# A nanobody against UPF0102 protein A2731_02300

A glutamate stood out at this site, a charged residue flanked by an isoleucine and a leucine where a loop runs into a strand. It belongs to the target, UPF0102 protein A2731_02300 from Candidatus Buchananbacteria, and the binder was a 112-residue nanobody. All structures, and all gains or losses in binding, were computed rather than measured.

Target: MSNNKKIGKSGERIAKWYFKNRGYQILETNYHTRQGEIDIICKKDMELVFVEVKTRTSTSFGYPEQAINEQKQKHLAEAIEKFVSEYQGQIELIRIDAICIQLNSHGKASIKHFENIIQDTNHNDFEN

Starting nanobody: EVQLVESGGGLVQAGGSLRLSCVASGITLSSDYNAWYRQPPGNERDWVATIYRDQPFYADSVKGRFTVSRDNAKNTLYLQMNSLEPEDTATYYCWDLASLIWGQGTLVTVSS

Numbering is sequential along each chain rather than by an antibody scheme. The glutamate, Glu92, lay in the target's Ile91–Ile94 stretch, which met the binder's CDR1, CDR2 and framework. CDR3 reached a target helix running from Gln73 through Ser85. Every swap was in the binder and was made on the template, the best design so far.

## D32N

Predicted affinity following D32N turned out far higher. In CDR1, Asp32 had only rested against the target's Val84. Asn32 kept that contact, added Ser85 and hydrogen-bonded to Glu81. Replacing a negative charge near that glutamate with a neutral hydrogen-bond donor probably explained the gain. This design became the template.

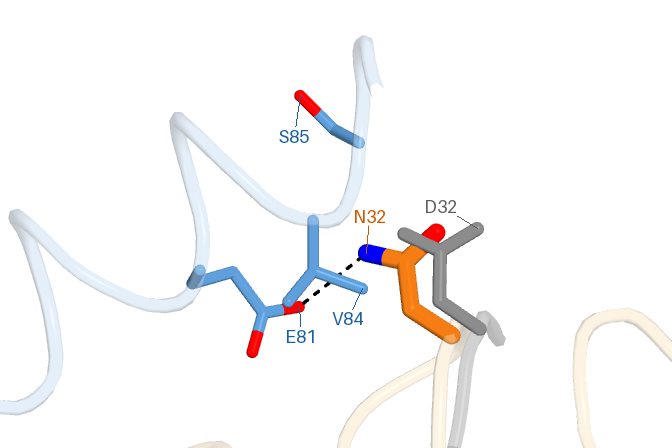
D32N beside the target's Glu81, Val84 and Ser85, with the old side chain gray, the new one orange and target residues blue. Throughout, dashed lines are the polar contacts of just the one model drawn; the text counts only contacts that most of the models share.

## S31P + Y52F

Once S31P + Y52F was introduced, the modelled interaction strengthened. Pro31 in CDR1 only grazed the target's Glu81, as serine had. In CDR2, Phe52 gave up the tyrosine's hydrogen bond to the target's Gly89 backbone but stayed against Gln90 and Ile91. Proline may have stiffened its loop, though the contacts did not explain the gain and neither swap was tested alone. Both were carried forward.

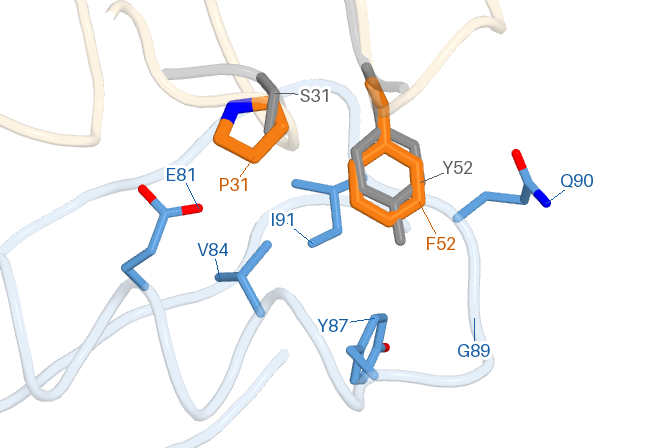
S31P + Y52F with the target's Glu81, Gly89, Gln90 and Ile91.

## Y33F + Q55S

Relative to the template, Y33F + Q55S made a far poorer predicted binder, and the pose changed. Tyr33 in CDR1 had lain along the target's Ile91–Ile94, hydrogen-bonding to the Glu92 and Ile94 backbone. Phe33 instead met Ala77, Ile80 and Ile94. In CDR2, Ser55 lost the glutamine's faint touch on the target's Gln90. Neither swap could be blamed individually.

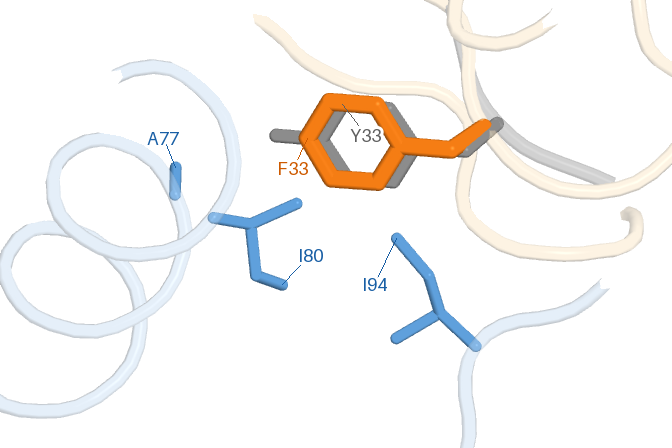
Y33F near the target's Ala77, Ile80 and Ile94, with the old binder laid onto the new pose.

## S30A + Y33W + I101V

The S30A + Y33W + I101V variant was a drop, predicted to bind far worse and with no reliable pose. Alanine could not repeat Ser30's hydrogen bond from CDR1 to the target's Glu81, and tryptophan may have been too bulky for Tyr33's place. Ile101 in CDR3 had merely brushed the target's Gln73. The cause remained uncertain.

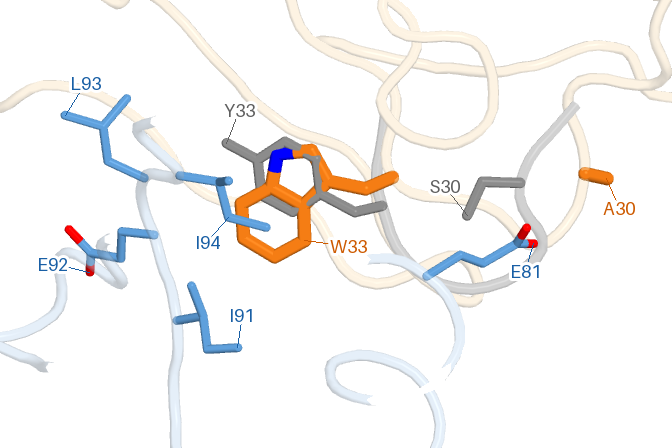
S30A + Y33W with the target's Glu81 and Ile91–Ile94.

## Y33L + R53L

Computed affinity after Y33L + R53L came out far lower. Leu33 reached only the target's Ile91 and Ile94, without backbone hydrogen bonds. Arg53 in CDR2 had bonded to the target backbone at Val84, Ser85 and Tyr87, whereas Leu53 scarcely reached Tyr87. The binder's Leu97 also left the target's Ile94. Either swap could have been costly.

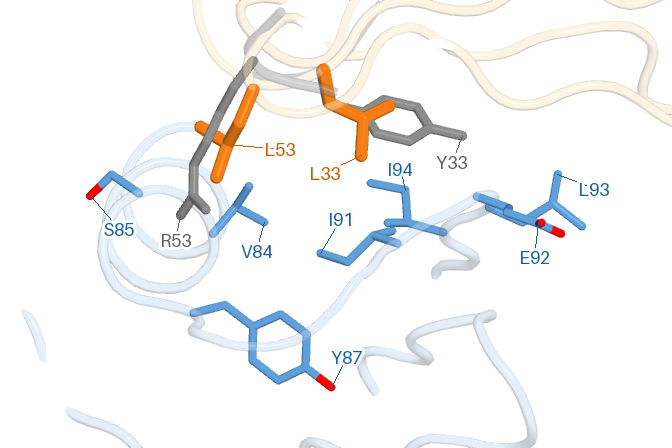
Y33L + R53L with the target's Val84, Ser85, Tyr87 and Ile91–Ile94.

## F57H

With F57H introduced, the predicted interaction persisted essentially unaltered. Phe57 in CDR2 had packed against the target's Met46, Gln90 and Glu92. His57 lost Met46, kept the other two and hydrogen-bonded to Gln90, apparently an even trade. The template stayed as it was.

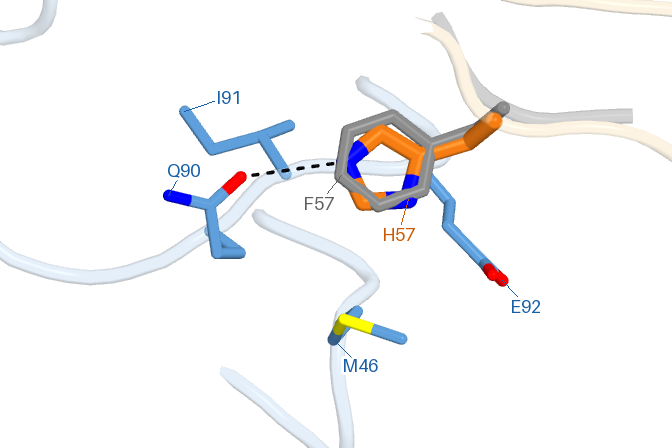
F57H beside the target's Met46, Gln90 and Glu92.

## Y33N

Compared with the template, Y33N was expected to bind far more weakly. Asn33 touched only the target's Ile94, losing the rest of the tyrosine's packing and both backbone hydrogen bonds. A small polar side chain seemed unable to cover this largely hydrophobic stretch.

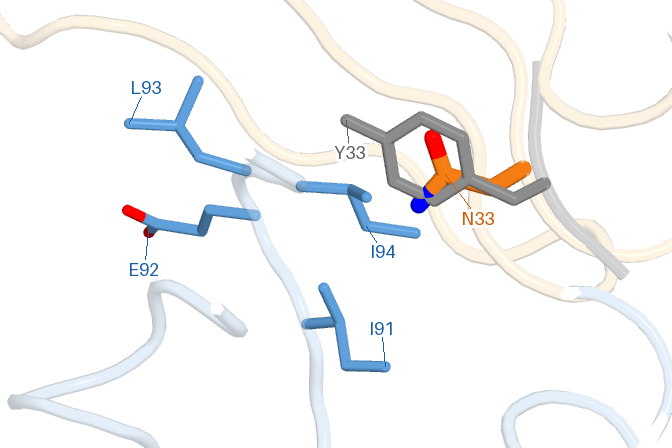
Y33N against the target's Ile91–Ile94.

## Y33F + P56T + F57H

The Y33F + P56T + F57H variant brought neither gain nor loss in predicted binding and was set aside. This time Phe33 kept the tyrosine's packing along the target's Ile91–Ile94, though without the hydrogen bonds. Position 56 in CDR2 made no lasting contact before or after, and His57 lay against the target's Gln90 and Glu92. The ring at 33 therefore seemed to matter more than its hydroxyl, and Y33F alone was unlikely to explain the earlier loss with Q55S.

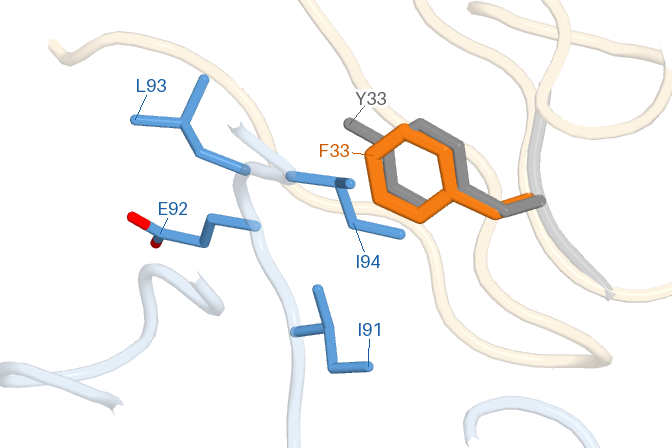
Y33F against the target's Ile91–Ile94.

## Y33F + F57H + L100M

Modelled affinity following Y33F + F57H + L100M turned out higher. Phe33 covered the target's Glu92–Ile94, and His57 met Gln90 and Glu92. In CDR3, Met100 kept the leucine's contacts with the target's Gln73, Leu76, Ala77, Ile96 and Ile118 but lost Ile80. Its backbone hydrogen-bonded to Gln73, while the binder's Ser99 lost such a bond. The binder's Phe52 traded the target's Gln90 for Tyr87, and its Leu97 left Val84.

Flexible methionine may have fitted the hydrophobic patch better, since the other two swaps had been neutral alongside P56T, but it was not tested alone. All three swaps entered the template.

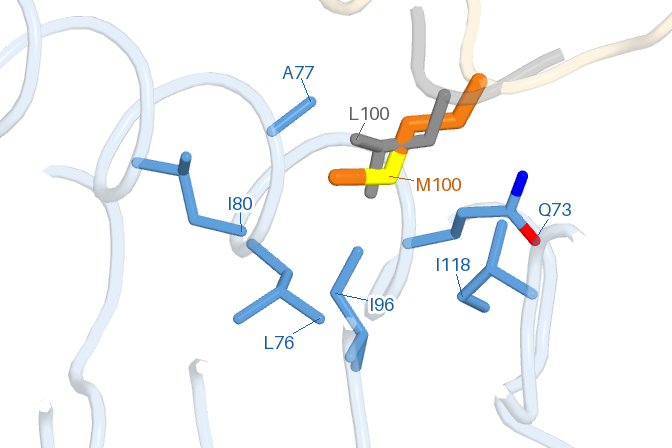
L100M among the target's Gln73, Leu76, Ala77, Ile80, Ile96 and Ile118.

## T50Y

Once T50Y was introduced, the computed interaction weakened sharply. Thr50 in CDR2 had packed against the target's Glu92 and hydrogen-bonded to its backbone, and Tyr50 kept only the packing. The binder's His57 lost the target's Gln90 and Glu92, and its Phe52 lost Tyr87. A new backbone bond from the binder's Ala98 to the target's Glu81 did not compensate. The larger side chain probably displaced its neighbors.

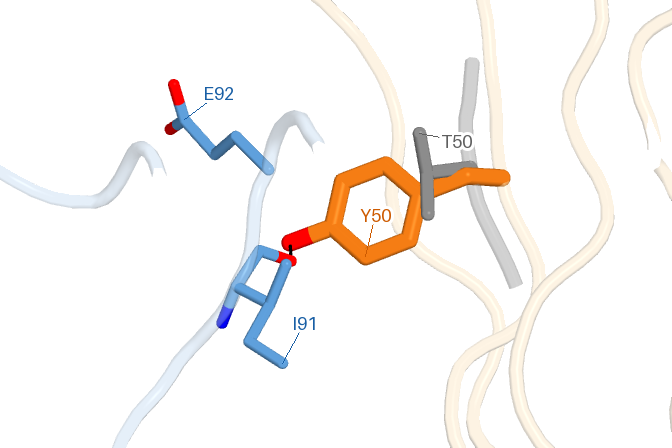
T50Y beside the target's Ile91 and Glu92.

## N32R + F33M + L97M

Relative to the template, N32R + F33M + L97M gave a much poorer modelled binder. Arg32 touched the target's Glu81 without a hydrogen bond and left Val84 and Ser85. Met33 traded the target's Glu92 for Ile91, while Met97 in CDR3 kept Ile80 and exchanged Glu81 for Val84 and Ile94. The binder's Ser30 also lost its bond to Glu81. New CDR2 contacts with the target's Gln90 and Met46 apparently could not offset the losses, which could not be assigned to one swap.

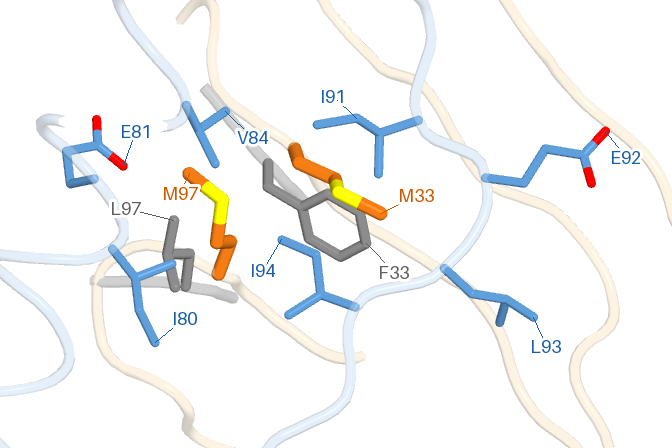
F33M + L97M with the target's Ile80, Glu81, Val84 and Ile91–Ile94.

## N32T + T50I + M100V

The N32T + T50I + M100V variant was dropped, with far worse predicted binding and no dependable pose. Threonine may have been too short to reach the target's Glu81, isoleucine had no hydroxyl for the Glu92 backbone, and valine offered less reach into the patch around Leu76. Without a pose, these remained guesses.

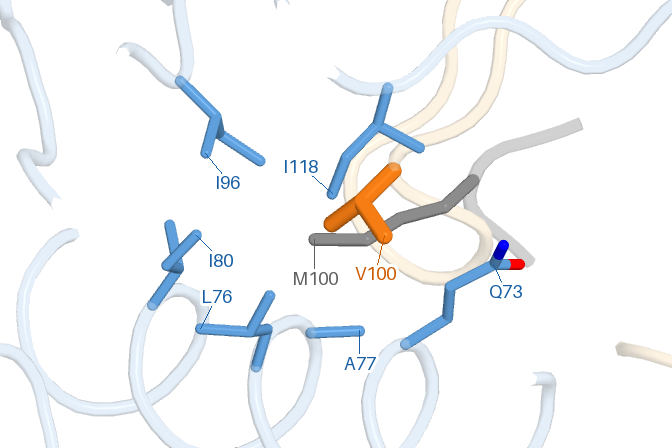
M100V with the target's Gln73, Leu76, Ala77, Ile96 and Ile118.

## N32K

Expected affinity after N32K was lower. Lys32 still lay against the target's Val84 and Ser85 but lost the hydrogen bond to Glu81. Added contacts from the binder's Phe33 to the target's Ile91, and from Phe52 to Gln90, did not make up for it. Asparagine's length and geometry seemed to suit Glu81 better than an opposite charge did.

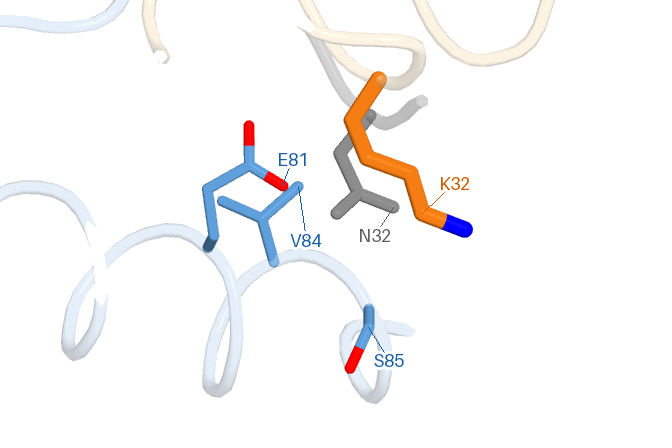
N32K beside the target's Glu81, Val84 and Ser85.

## R53W + L97Y

When R53W + L97Y was introduced, the predicted interaction became much weaker, and no pose could be trusted. Tryptophan was unlikely to reproduce Arg53's hydrogen bonds to the target backbone, and tyrosine may have crowded Leu97's place against the target's Ile80 and Glu81. The two effects could not be separated.

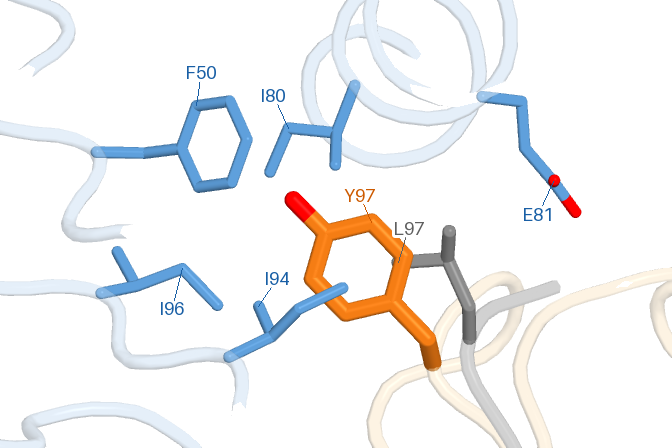
L97Y near the target's Phe50, Ile80, Glu81, Ile94 and Ile96, with the variant laid onto the template's pose.

## F52W

Against the template, F52W made a roughly equivalent predicted binder and was not kept. Trp52 retained the target's Val84, Tyr87 and Ile91, added Gln90 and hydrogen-bonded to the Gly89 backbone, while the binder's Asn32 lost Ser85. There seemed to be room for a larger ring, but no net benefit from it.

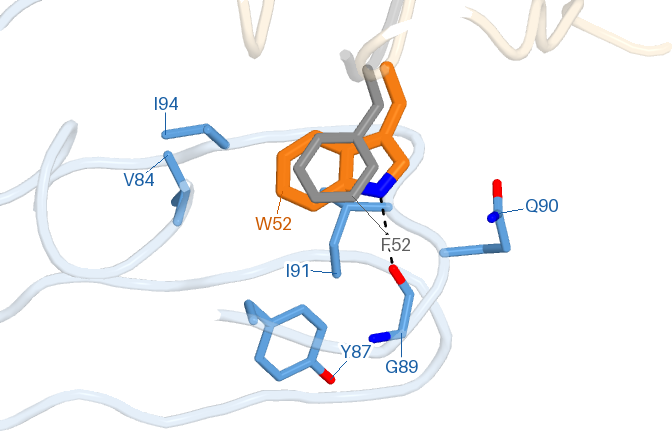
F52W among the target's Val84, Tyr87, Gly89, Gln90 and Ile91.

## N32K + T50M + L97H

The N32K + T50M + L97H variant was another drop, computed to bind far worse and lacking a credible pose. N32K had already been unfavorable alone. Methionine also removed Thr50's hydroxyl beside the target's Glu92, and histidine put a polar ring where Leu97 had met the target's Ile80. Their shares of the loss were unknown.

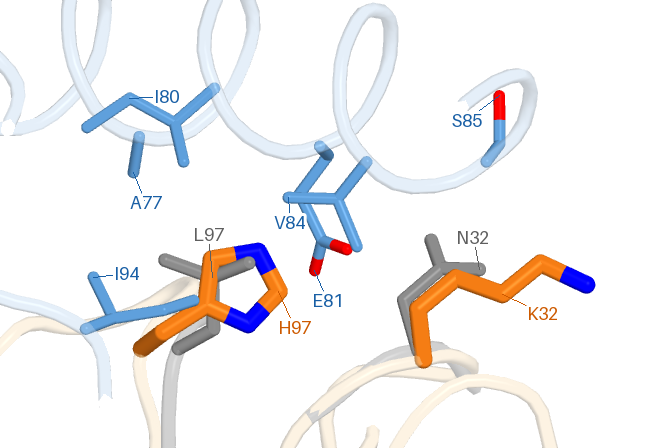
N32K + L97H near the target's Ile80, Glu81, Val84 and Ser85, with the variant laid onto the template's pose.

## T50N

Predicted affinity following T50N turned out far lower. Yet Asn50 kept both the packing against the target's Glu92 and the bond to its backbone. The binder's His57 lost the target's Gln90, as with T50Y, and its Leu97 gained Val84. These small shifts did not explain so large a loss, though threonine's compact, branched shape may have mattered.

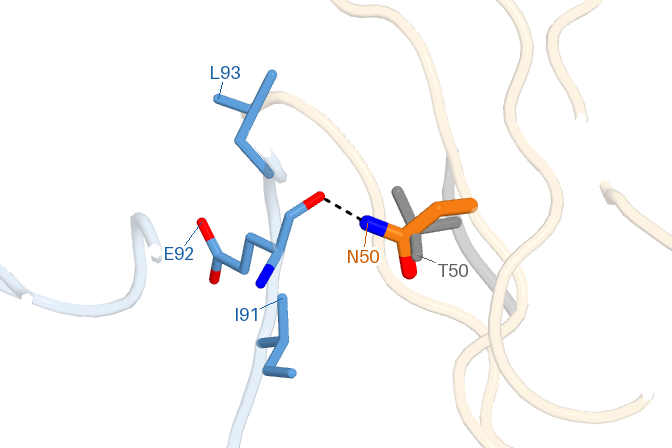
T50N beside the target's Ile91, Glu92 and Leu93.

## R53Y

Once R53Y was introduced, the modelled interaction weakened. Tyr53 only skimmed the target's Val84 and Ser85, losing arginine's backbone bonds to them and to Tyr87. The binder's Asn32 lost the target's Glu81 and Ser85, and its Phe52 lost Tyr87, despite gains elsewhere at Gln73, Gln90 and Ile91. Arginine probably suited the end of this helix because it could donate to several exposed carbonyls at once.

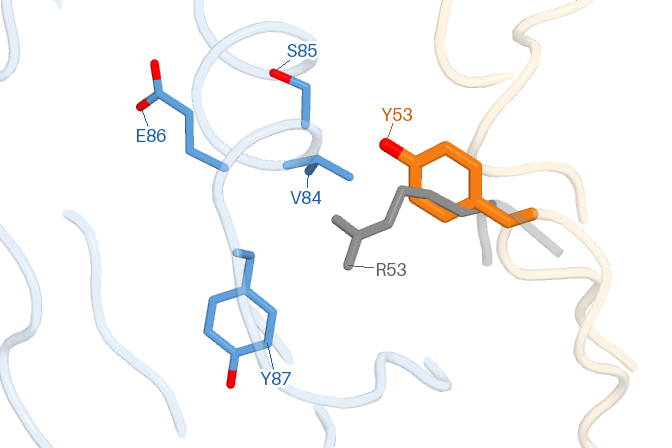
R53Y beside the target's Val84, Ser85, Glu86 and Tyr87.

## The resulting design

The best design carried S31P + D32N + Y33F + Y52F + F57H + L100M. It was predicted to bind far better than the start, with a confidently modelled interface.

Final nanobody: EVQLVESGGGLVQAGGSLRLSCVASGITLSPNFNAWYRQPPGNERDWVATIFRDQPHYADSVKGRFTVSRDNAKNTLYLQMNSLEPEDTATYYCWDLASMIWGQGTLVTVSS

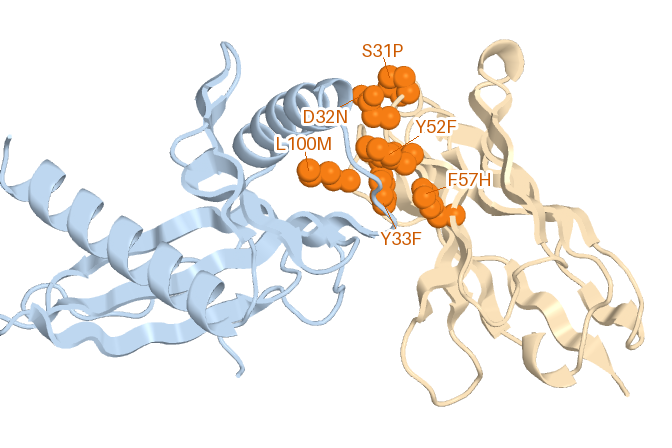
The whole final complex, with the target pale blue, the binder pale orange and the side chains that differ from the start as orange spheres.

## What this target wants

Along the target's helix, the predictions favored hydrogen-bond donors of the right reach: the binder's Ser30 and Asn32 for Glu81, and Arg53 for the backbone at the helix end. Against the target's Ile91–Ile94, they favored a phenylalanine or tyrosine ring at binder position 33 and threonine at 50. Position 52 accepted different aromatic rings, and 57 took phenylalanine or histidine.

In CDR3, the favored design placed Leu97 against the target's Ile80 and Met100, a long hydrophobic side chain, in the patch formed by Leu76, Ala77, Ile96 and Ile118. The binder's Tyr37 and Trp47 covered the target's Leu93, and its Trp95 and Trp102 met Gln119, though none of these four was varied.

The predictions argued against aspartate or lysine at 32, a small polar residue at 33, and replacing Thr50 or Arg53. Designs with other non-aromatic residues or tryptophan at 33, or any replacement of Leu97, also fared badly, but always alongside other swaps.